Interviewer: What surface of the target does the binder cover?

Designer: The target is a nitrogen regulatory protein from Clostridia, and the binder, an antibody Fv, lies across two helices and an adjoining loop. The surface is mostly polar, with many acidic side chains and a few basic ones. Every structure and every judgment of binding here is computed, not measured.

Interviewer: The target sequence is: MKKLEIITRPEKLDIVKRILAKNEYSGMTVTAAMGCGHQKGVLKEFEQLNLDINLLPKIQIMTVVMDEDAEDIIQELQQQLSTGAVGDGKIFVSDVMDVIRIRTGERGEKTL

The starting antibody is: VH: DVQLQESGPSLVKPSQTLSLTCSVTGDSVSRRSWSWIRKFPGNRLEYMGFVNKQGQSSYNPSLKSRISITRDTSKNQYYLDLNSVTTEDTATYYCANLKKTYWGQGTLVTVSA VL: DIVLTQSPATLSVTPGNSVSLSCRASQSIIRSLHWYQQKSHESPRLLIKYANLLQSGIPSRFSGSGSGTDFTLSINSVETEDFGMYFCQQGYDILDTFGGGTKLEIK

Predicted starting complex, target first:
Amino acid sequence: MKKLEIITRPEKLDIVKRILAKNEYSGMTVTAAMGCGHQKGVLKEFEQLNLDINLLPKIQIMTVVMDEDAEDIIQELQQQLSTGAVGDGKIFVSDVMDVIRIRTGERGEKTL
Amino acid sequence: DVQLQESGPSLVKPSQTLSLTCSVTGDSVSRRSWSWIRKFPGNRLEYMGFVNKQGQSSYNPSLKSRISITRDTSKNQYYLDLNSVTTEDTATYYCANLKKTYWGQGTLVTVSA
Amino acid sequence: DIVLTQSPATLSVTPGNSVSLSCRASQSIIRSLHWYQQKSHESPRLLIKYANLLQSGIPSRFSGSGSGTDFTLSINSVETEDFGMYFCQQGYDILDTFGGGTKLEIK
Repeated sequence: MKKLEIITRPEKLDIVKRILAKNEYSGMTVTAAMGCGHQKGVLKEFEQLNLDINLLPKIQIMTVVMDEDAEDIIQELQQQLSTGAVGDGKIFVSDVMDVIRIRTGERGEKTL
Repeated sequence: DVQLQESGPSLVKPSQTLSLTCSVTGDSVSRRSWSWIRKFPGNRLEYMGFVNKQGQSSYNPSLKSRISITRDTSKNQYYLDLNSVTTEDTATYYCANLKKTYWGQGTLVTVSA
Repeated sequence: DIVLTQSPATLSVTPGNSVSLSCRASQSIIRSLHWYQQKSHESPRLLIKYANLLQSGIPSRFSGSGSGTDFTLSINSVETEDFGMYFCQQGYDILDTFGGGTKLEIK
């Protein structure tokens, strides 16, 4: 199982939801966030520290998918979320050893 | 290697039900969504519908009153039933999974008296 | 329903010349547009995914462009093996749809 953590612009949420639904994944957690990266226009007082601290609104979507589906979903996300501009965000991919449904104690892939 | 093979009658009379089988080898019918697509004599393609991993089906609205797509996970097969056919249903029928780029070879079904 | 309109319906070309095939969507599908080739008596063959991603084993003379509603398949220096049907397909909606096709034929 793979955990996908998708950091993208807030207006992209409906696109992510559509991609996951088409791939038969309805379980997701959405977190409002503020993020920064390689962006221009830093505050003067932080220029001495060589930091880019301008935070912009982002969303973080977390979902867990089957290994066999992960690459297809990642490709679709990359293609449909990309604008080619700085600030498009990132997808973090990690292995998930186990998932436990709190209500039932069920474990593994059947909980997805 | 994954293979999809259509089977069923090549000739069906008007008003009857067209029934096709797709046999899947090298993959499990229960693990993916599986589709039926047809090509008309004028070379137009039509996406007919799919059955998903939970065995639930979705259909092209133009066919919704006449179409059924089902599966049998124990036989590793999925099926197309198209009711009340007319000569306009004459086409080459394909089983497919577009995400994995799996296509059957296609089977021509002619609807005529 | 997302309707895909392909033009022209038929395109006659002398081998060695370049051509462009058009696909227009009735609503934005972002880059969820795929191009297929189908030769006589064969199953469709995927050429390009997501508007511009050339698939493995497809000659580099094929390319795709566009996003939103307007998409183009280009064939640079058409070869005799390229004649046949070309379809666009959207994967944006729950139900996929195909365009009406463009027939590429020898002039």

How do they meet?

Designer: I number each chain sequentially and mark antibody residues HC for heavy chain or LC for light chain; unmarked residues are the target's. HC loops face E24, E68, D69 and D72. LC loops cover R18, K22 and the helix from Q75 to Q80. Each candidate is compared with the reference, the best design so far.

Interviewer: The first candidate combines HC R31Y, HC K100T, LC R31H and LC L53A. How does it do?

Designer: It ranks far worse. HC R31 in CDR-H1 and HC K100 in CDR-H3 give up the charges that pair with E68 and D72, while both LC mutations alter side chains beside Q79. Lost charge pairing may matter, but there is no reliable binding pose to inspect.

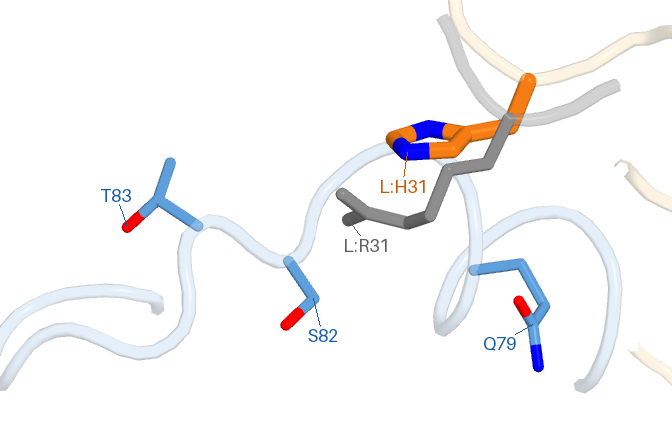
LC R31H near Q79, S82 and T83, with the old side chain gray, the new one orange and target residues blue. Here and below, any dashes link polar atoms that lie close in one sampled model; the text counts only contacts that most of the models share.

Interviewer: What about HC R31I, HC K99W, LC I30L and LC Y92K?

Designer: Predicted affinity is much lower. In the reference, HC K99 hydrogen-bonds to N23, LC I30 rests against I15 and Q80, and LC Y92 lies along R18 and hydrogen-bonds to it. The mutations strip positive charge from the acidic side and add some near R18, a plausible mismatch, though the complex is again too uncertain to interpret.

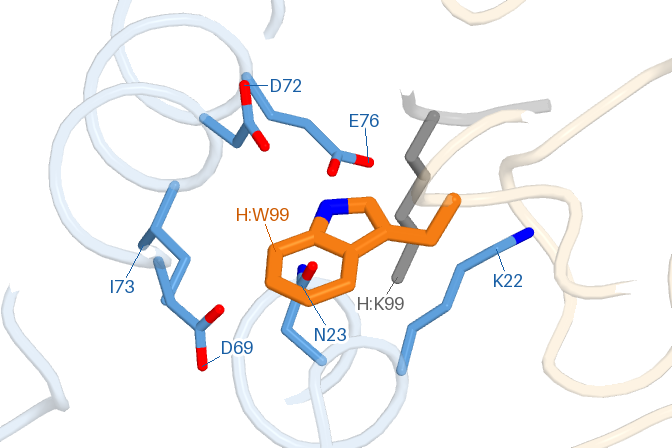
HC K99W with K22, N23, D69, D72, I73 and E76.

Interviewer: And HC Q54R alone, in CDR-H2?

Designer: This ranks better and becomes the reference. Glutamine only grazes E24, whereas arginine forms a salt bridge and backbone hydrogen bonds with it. Its length and positive charge seem suited to this acidic loop residue. Nearby, HC R31 gains a salt bridge to E109, and HC K53 a hydrogen bond to the N23 backbone.

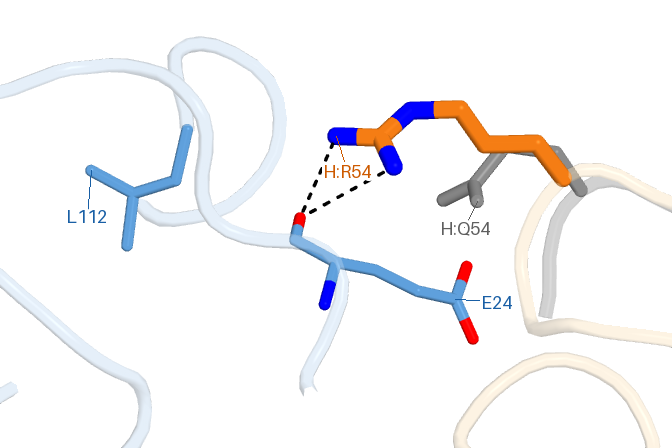
HC Q54R beside E24 and L112.

Interviewer: What happens with HC R31K?

Designer: The ranking is about level, so the reference stays. Arginine bridges to E68 and E109, while the shorter lysine just brushes E68. A new hydrogen bond from HC N52 to E24 might compensate, or those salt bridges may contribute little.

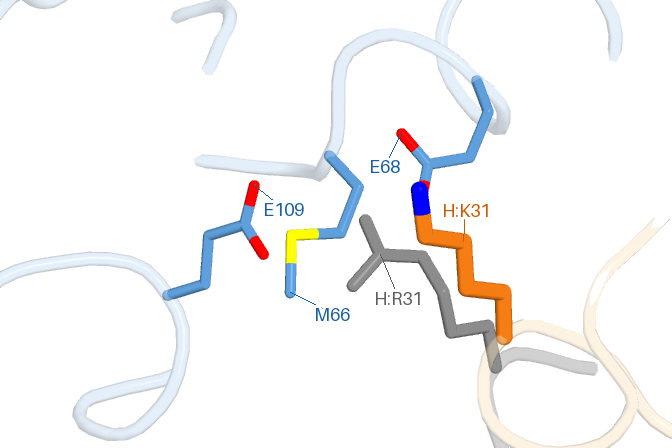
HC R31K with M66, E68 and E109.

Interviewer: How does LC Y50V, in CDR-L2, compare?

Designer: It is expected to be a weaker binder. Tyrosine spreads over Q75, E76 and Q79; valine keeps the latter two but loses Q75. A broad ring probably covers this helix face better. The heavy chain contacts shift too, with HC K53 losing its salt bridge to D69.

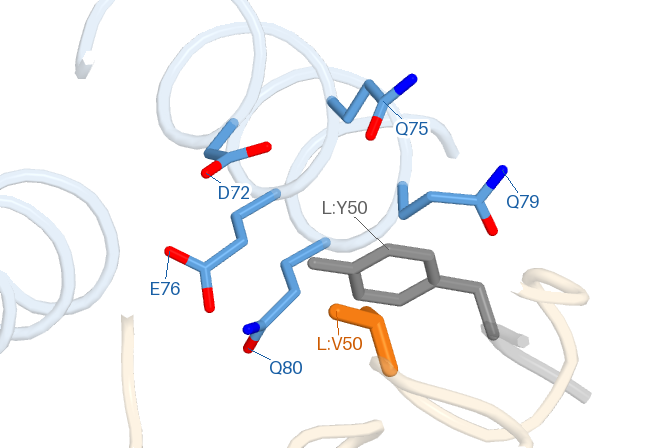
LC Y50V facing D72, Q75, E76, Q79 and Q80.

Interviewer: Take HC R54P with LC K49M, LC L53N and LC I94L.

Designer: By the score, that is greatly inferior. Proline has neither charge nor a backbone NH, and the bonds from HC R54 to E24 disappear. The framework position LC 49 loses its faint touch on Q75, LC N53 hydrogen-bonds to Q79 in place of packing, and LC 94 stays marginal beside K22. I suspect the proline, but it isn't isolated.

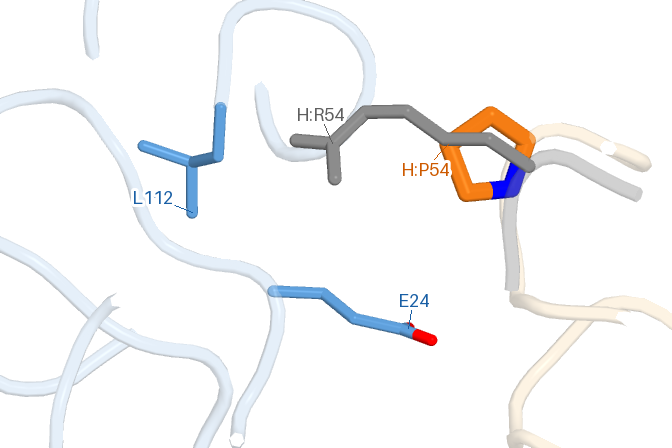
HC R54P near E24 and L112.

Interviewer: And HC R54A, LC I30P, LC Y50W and LC I94R?

Designer: They rank worse. Alanine cannot keep arginine's bonds to E24, proline loses I15 and scarcely meets Q80, and LC R94 finds no lasting partner. Tryptophan covers the same residues as LC Y50, so the losses appear to lie elsewhere.

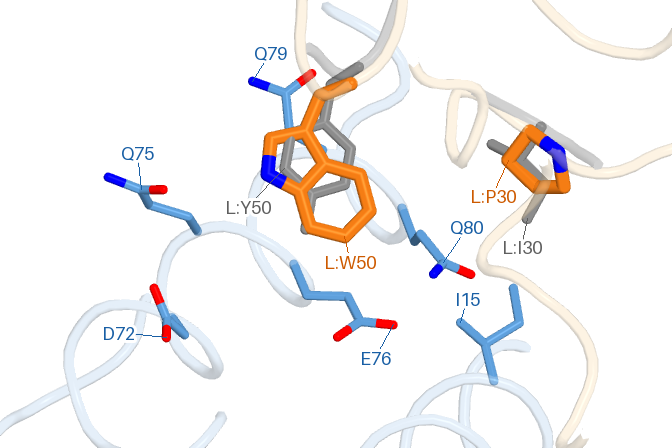
LC Y50W and LC I30P with I15, D72, Q75, E76, Q79 and Q80.

Interviewer: What comes of HC K53R, LC L53I, LC Y92R and LC D93E?

Designer: Predicted affinity is lower. In CDR-H2, HC R53 spreads onto Y25 and M66 but lacks lysine's salt bridge to D69. In CDR-L3, LC R92 puts a positive charge close to R18, where repulsion is likely. The conservative mutations preserve their contacts, LC I53 with Q79 and LC E93 with K22.

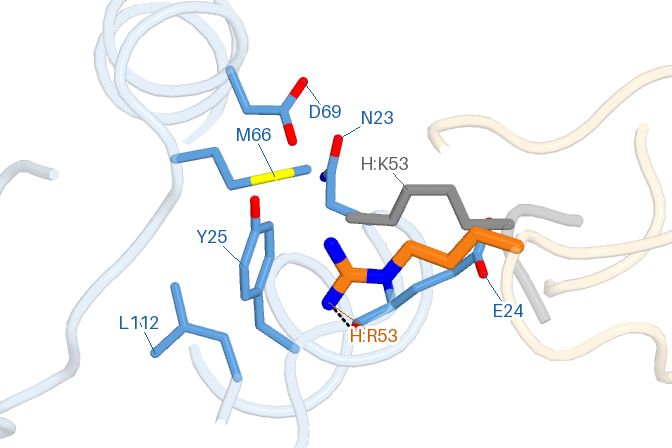
HC K53R among N23, E24, Y25, M66, D69 and L112.

Interviewer: How about HC R31Y, HC N52M, HC K53W and LC R31Q?

Designer: That candidate also ranks worse. HC Y31 lies against M66 and E68, HC M52 extends its packing from E24 to N23, and HC W53 covers E24, Y25 and M66. However, their predecessors' salt bridges to E68, E109 and D69 vanish, as does the LC R31 hydrogen bond to Q79. Extra bulk seems a poor trade for these polar contacts.

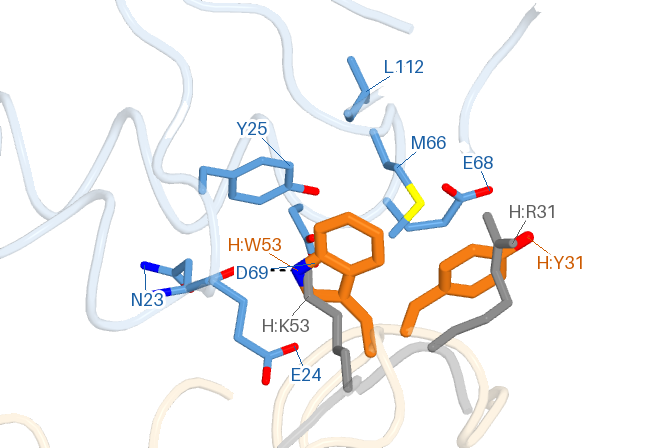
HC K53W and HC R31Y with N23, E24, Y25, M66, E68, D69 and L112.

Interviewer: What does LC Y92I do by itself?

Designer: Predicted affinity is essentially unchanged, and the mutation isn't kept. Isoleucine leans on R18 as tyrosine does, suggesting that a nonpolar surface suffices here, without a ring or hydroxyl.

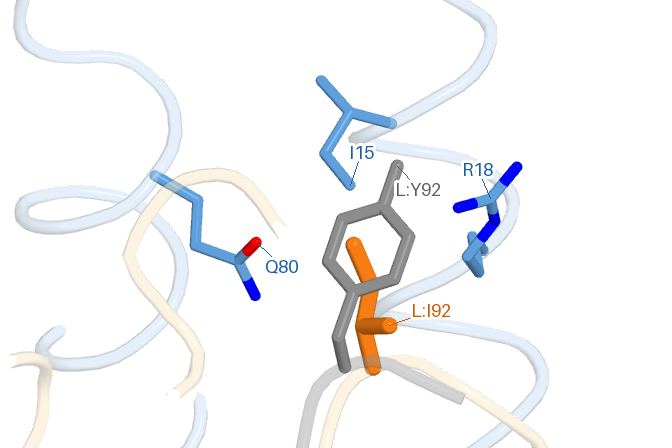
LC Y92I beside I15, R18 and Q80.

Interviewer: And the combination HC K100R, LC Y50D, LC Y92Q and LC D96Y?

Designer: We expect a much weaker binder. HC R100 loses lysine's bonds to D72 and the E68 backbone. LC D50 leaves the helix, perhaps repelled by E76; LC Q92 leaves R18; and LC Y96 cannot replace aspartate's salt bridge to K22. The pose shifts, with losses too widespread to assign to one mutation.

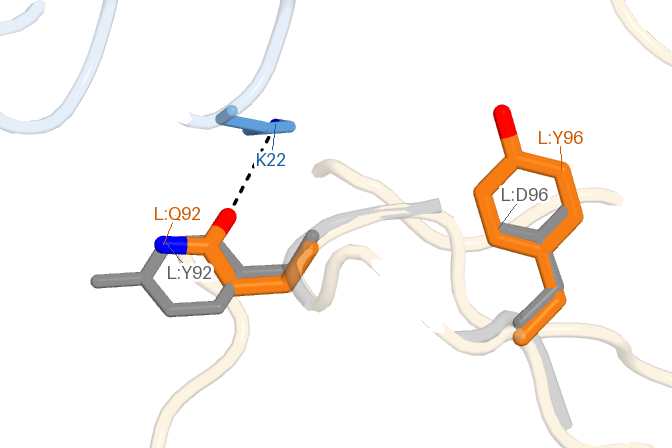
LC Y92Q and LC D96Y near K22, with the old binder laid onto the new pose.

Interviewer: Where do HC R54Q, HC K99T, LC S32A and LC Y92F land?

Designer: They are inferior by the score. Restoring glutamine at HC 54 gives up E24. HC K99, paired with E76 in this reference, becomes a threonine that contacts N23 and the K22 backbone instead. LC A32 loses serine's light touch on E76 and Q80, while LC F92 retains R18. The reversal probably contributes, given the earlier result for arginine alone.

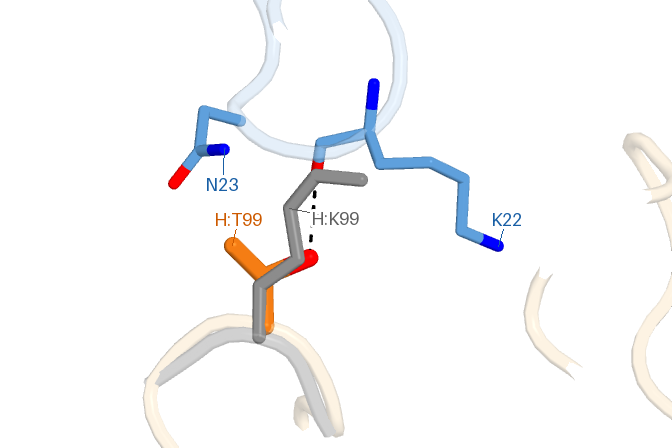
HC K99T near K22 and N23, with the old binder superimposed on the new pose.

Interviewer: What about LC I30A, in CDR-L1?

Designer: It ranks worse. Isoleucine reaches I15 and Q80, while alanine holds on to neither, and neighboring LC R31 loses its hydrogen bond to Q79. The larger hydrophobic side chain likely helps seat this loop.

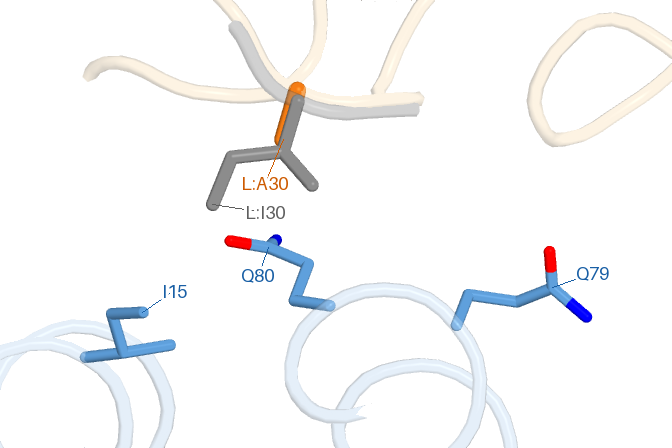
LC I30A with I15, Q79 and Q80.

Interviewer: And HC K53H?

Designer: Predicted affinity drops. Histidine still touches and hydrogen-bonds to E24, but loses D69 and the N23 backbone. Being shorter and mostly neutral, it probably cannot span the site as lysine does. The arginine and tryptophan variants miss D69 too.

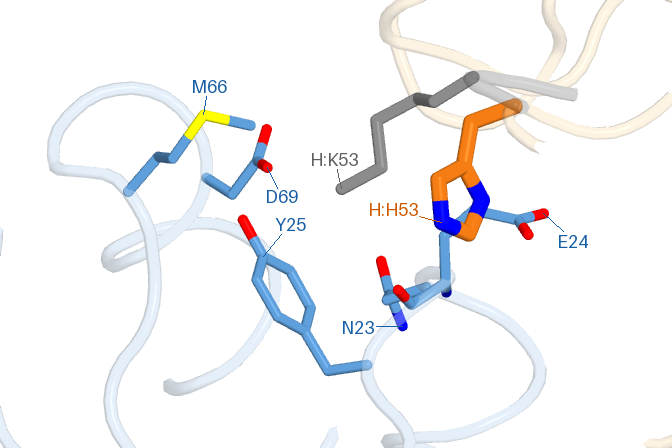
HC K53H with N23, E24, Y25, M66 and D69.

Interviewer: How does HC S33R, in CDR-H1, fare?

Designer: It ranks about the same, so the reference stands. Serine hardly reaches E24 in the reference, whereas arginine forms a salt bridge with it and hydrogen-bonds to the K22 backbone. The contacts don't explain why that brings no gain.

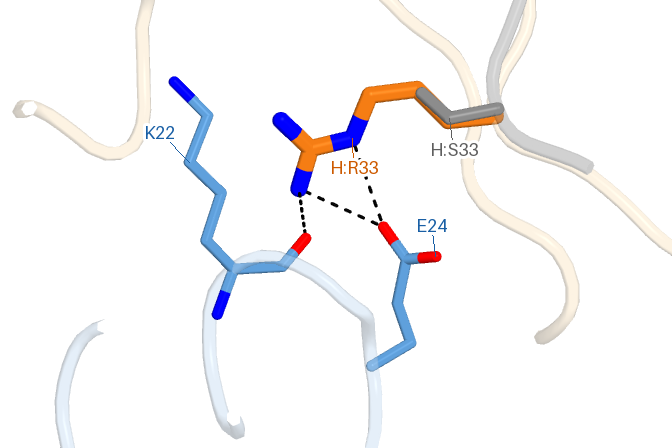
HC S33R beside K22 and E24.

Interviewer: What about HC S33R together with LC S32N, LC Y92F and LC I94Q?

Designer: This is expected to be a stronger binder, and it becomes the reference. HC R33 again engages E24 and K22. LC N32 turns serine's slight contact into hydrogen bonds with E76 and Q80, and LC R31 adds a backbone bond to Q80. LC F92 stays against R18, and LC Q94 settles onto K22, which isoleucine only skims. Since HC S33R alone is neutral, the LC mutations seem to be needed, individually or in concert with it, but none can be singled out.

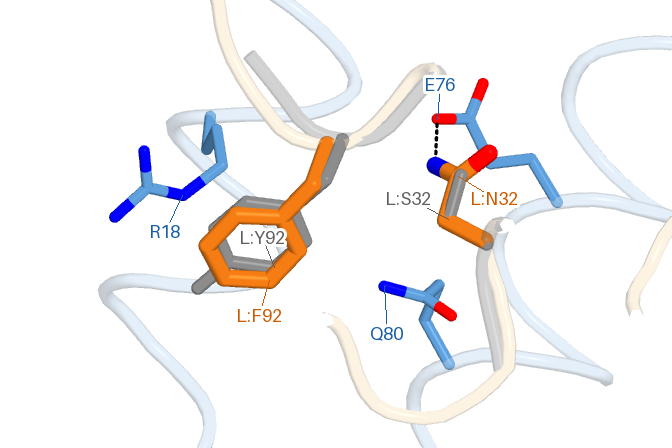
LC Y92F and LC S32N with R18, E76 and Q80.

Interviewer: Which design is best overall?

Designer: That last candidate, carrying HC S33R, HC Q54R, LC S32N, LC Y92F and LC I94Q. It ranks better than the start, and its predicted interface is moderately confident.

Its sequence is: VH: DVQLQESGPSLVKPSQTLSLTCSVTGDSVSRRRWSWIRKFPGNRLEYMGFVNKRGQSSYNPSLKSRISITRDTSKNQYYLDLNSVTTEDTATYYCANLKKTYWGQGTLVTVSA VL: DIVLTQSPATLSVTPGNSVSLSCRASQSIIRNLHWYQQKSHESPRLLIKYANLLQSGIPSRFSGSGSGTDFTLSINSVETEDFGMYFCQQGFDQLDTFGGGTKLEIK

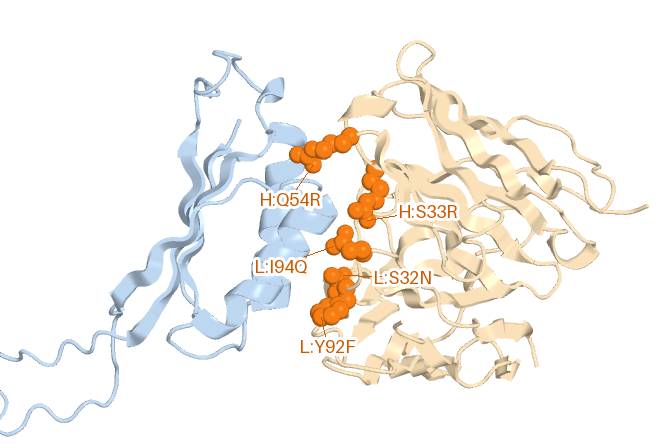
The whole final complex, with the target pale blue, the binder pale orange and side chains that differ from the start as orange spheres.

Interviewer: So what does this target want from a binder?

Designer: The predictions favor positive heavy chain side chains over the acidic patch. Arginine at HC 54 is the clearest gain, although in the final model it bonds to the E24 and L112 backbones while HC R33 takes the E24 salt bridge. Lysine suits HC 53, reaching D69. HC K99 and HC K100 pair with E76 and D72, though neither is mutated alone, and HC 31 accepts arginine or lysine.

On the light chain, they favor hydrophobic bulk at LC 30, a broad ring at LC 50 and a nonpolar side chain at LC 92 against R18. The best design also has amides at LC 32 and LC 94, and aspartates at LC 93 and LC 96 facing R18 and K22.

They argue against shrinking LC I30 or LC Y50 and against histidine at HC 53. Less certainly, since the evidence comes from combined mutations, they discourage proline at HC 54, positive charge beside R18, and trading charge pairs for bulk.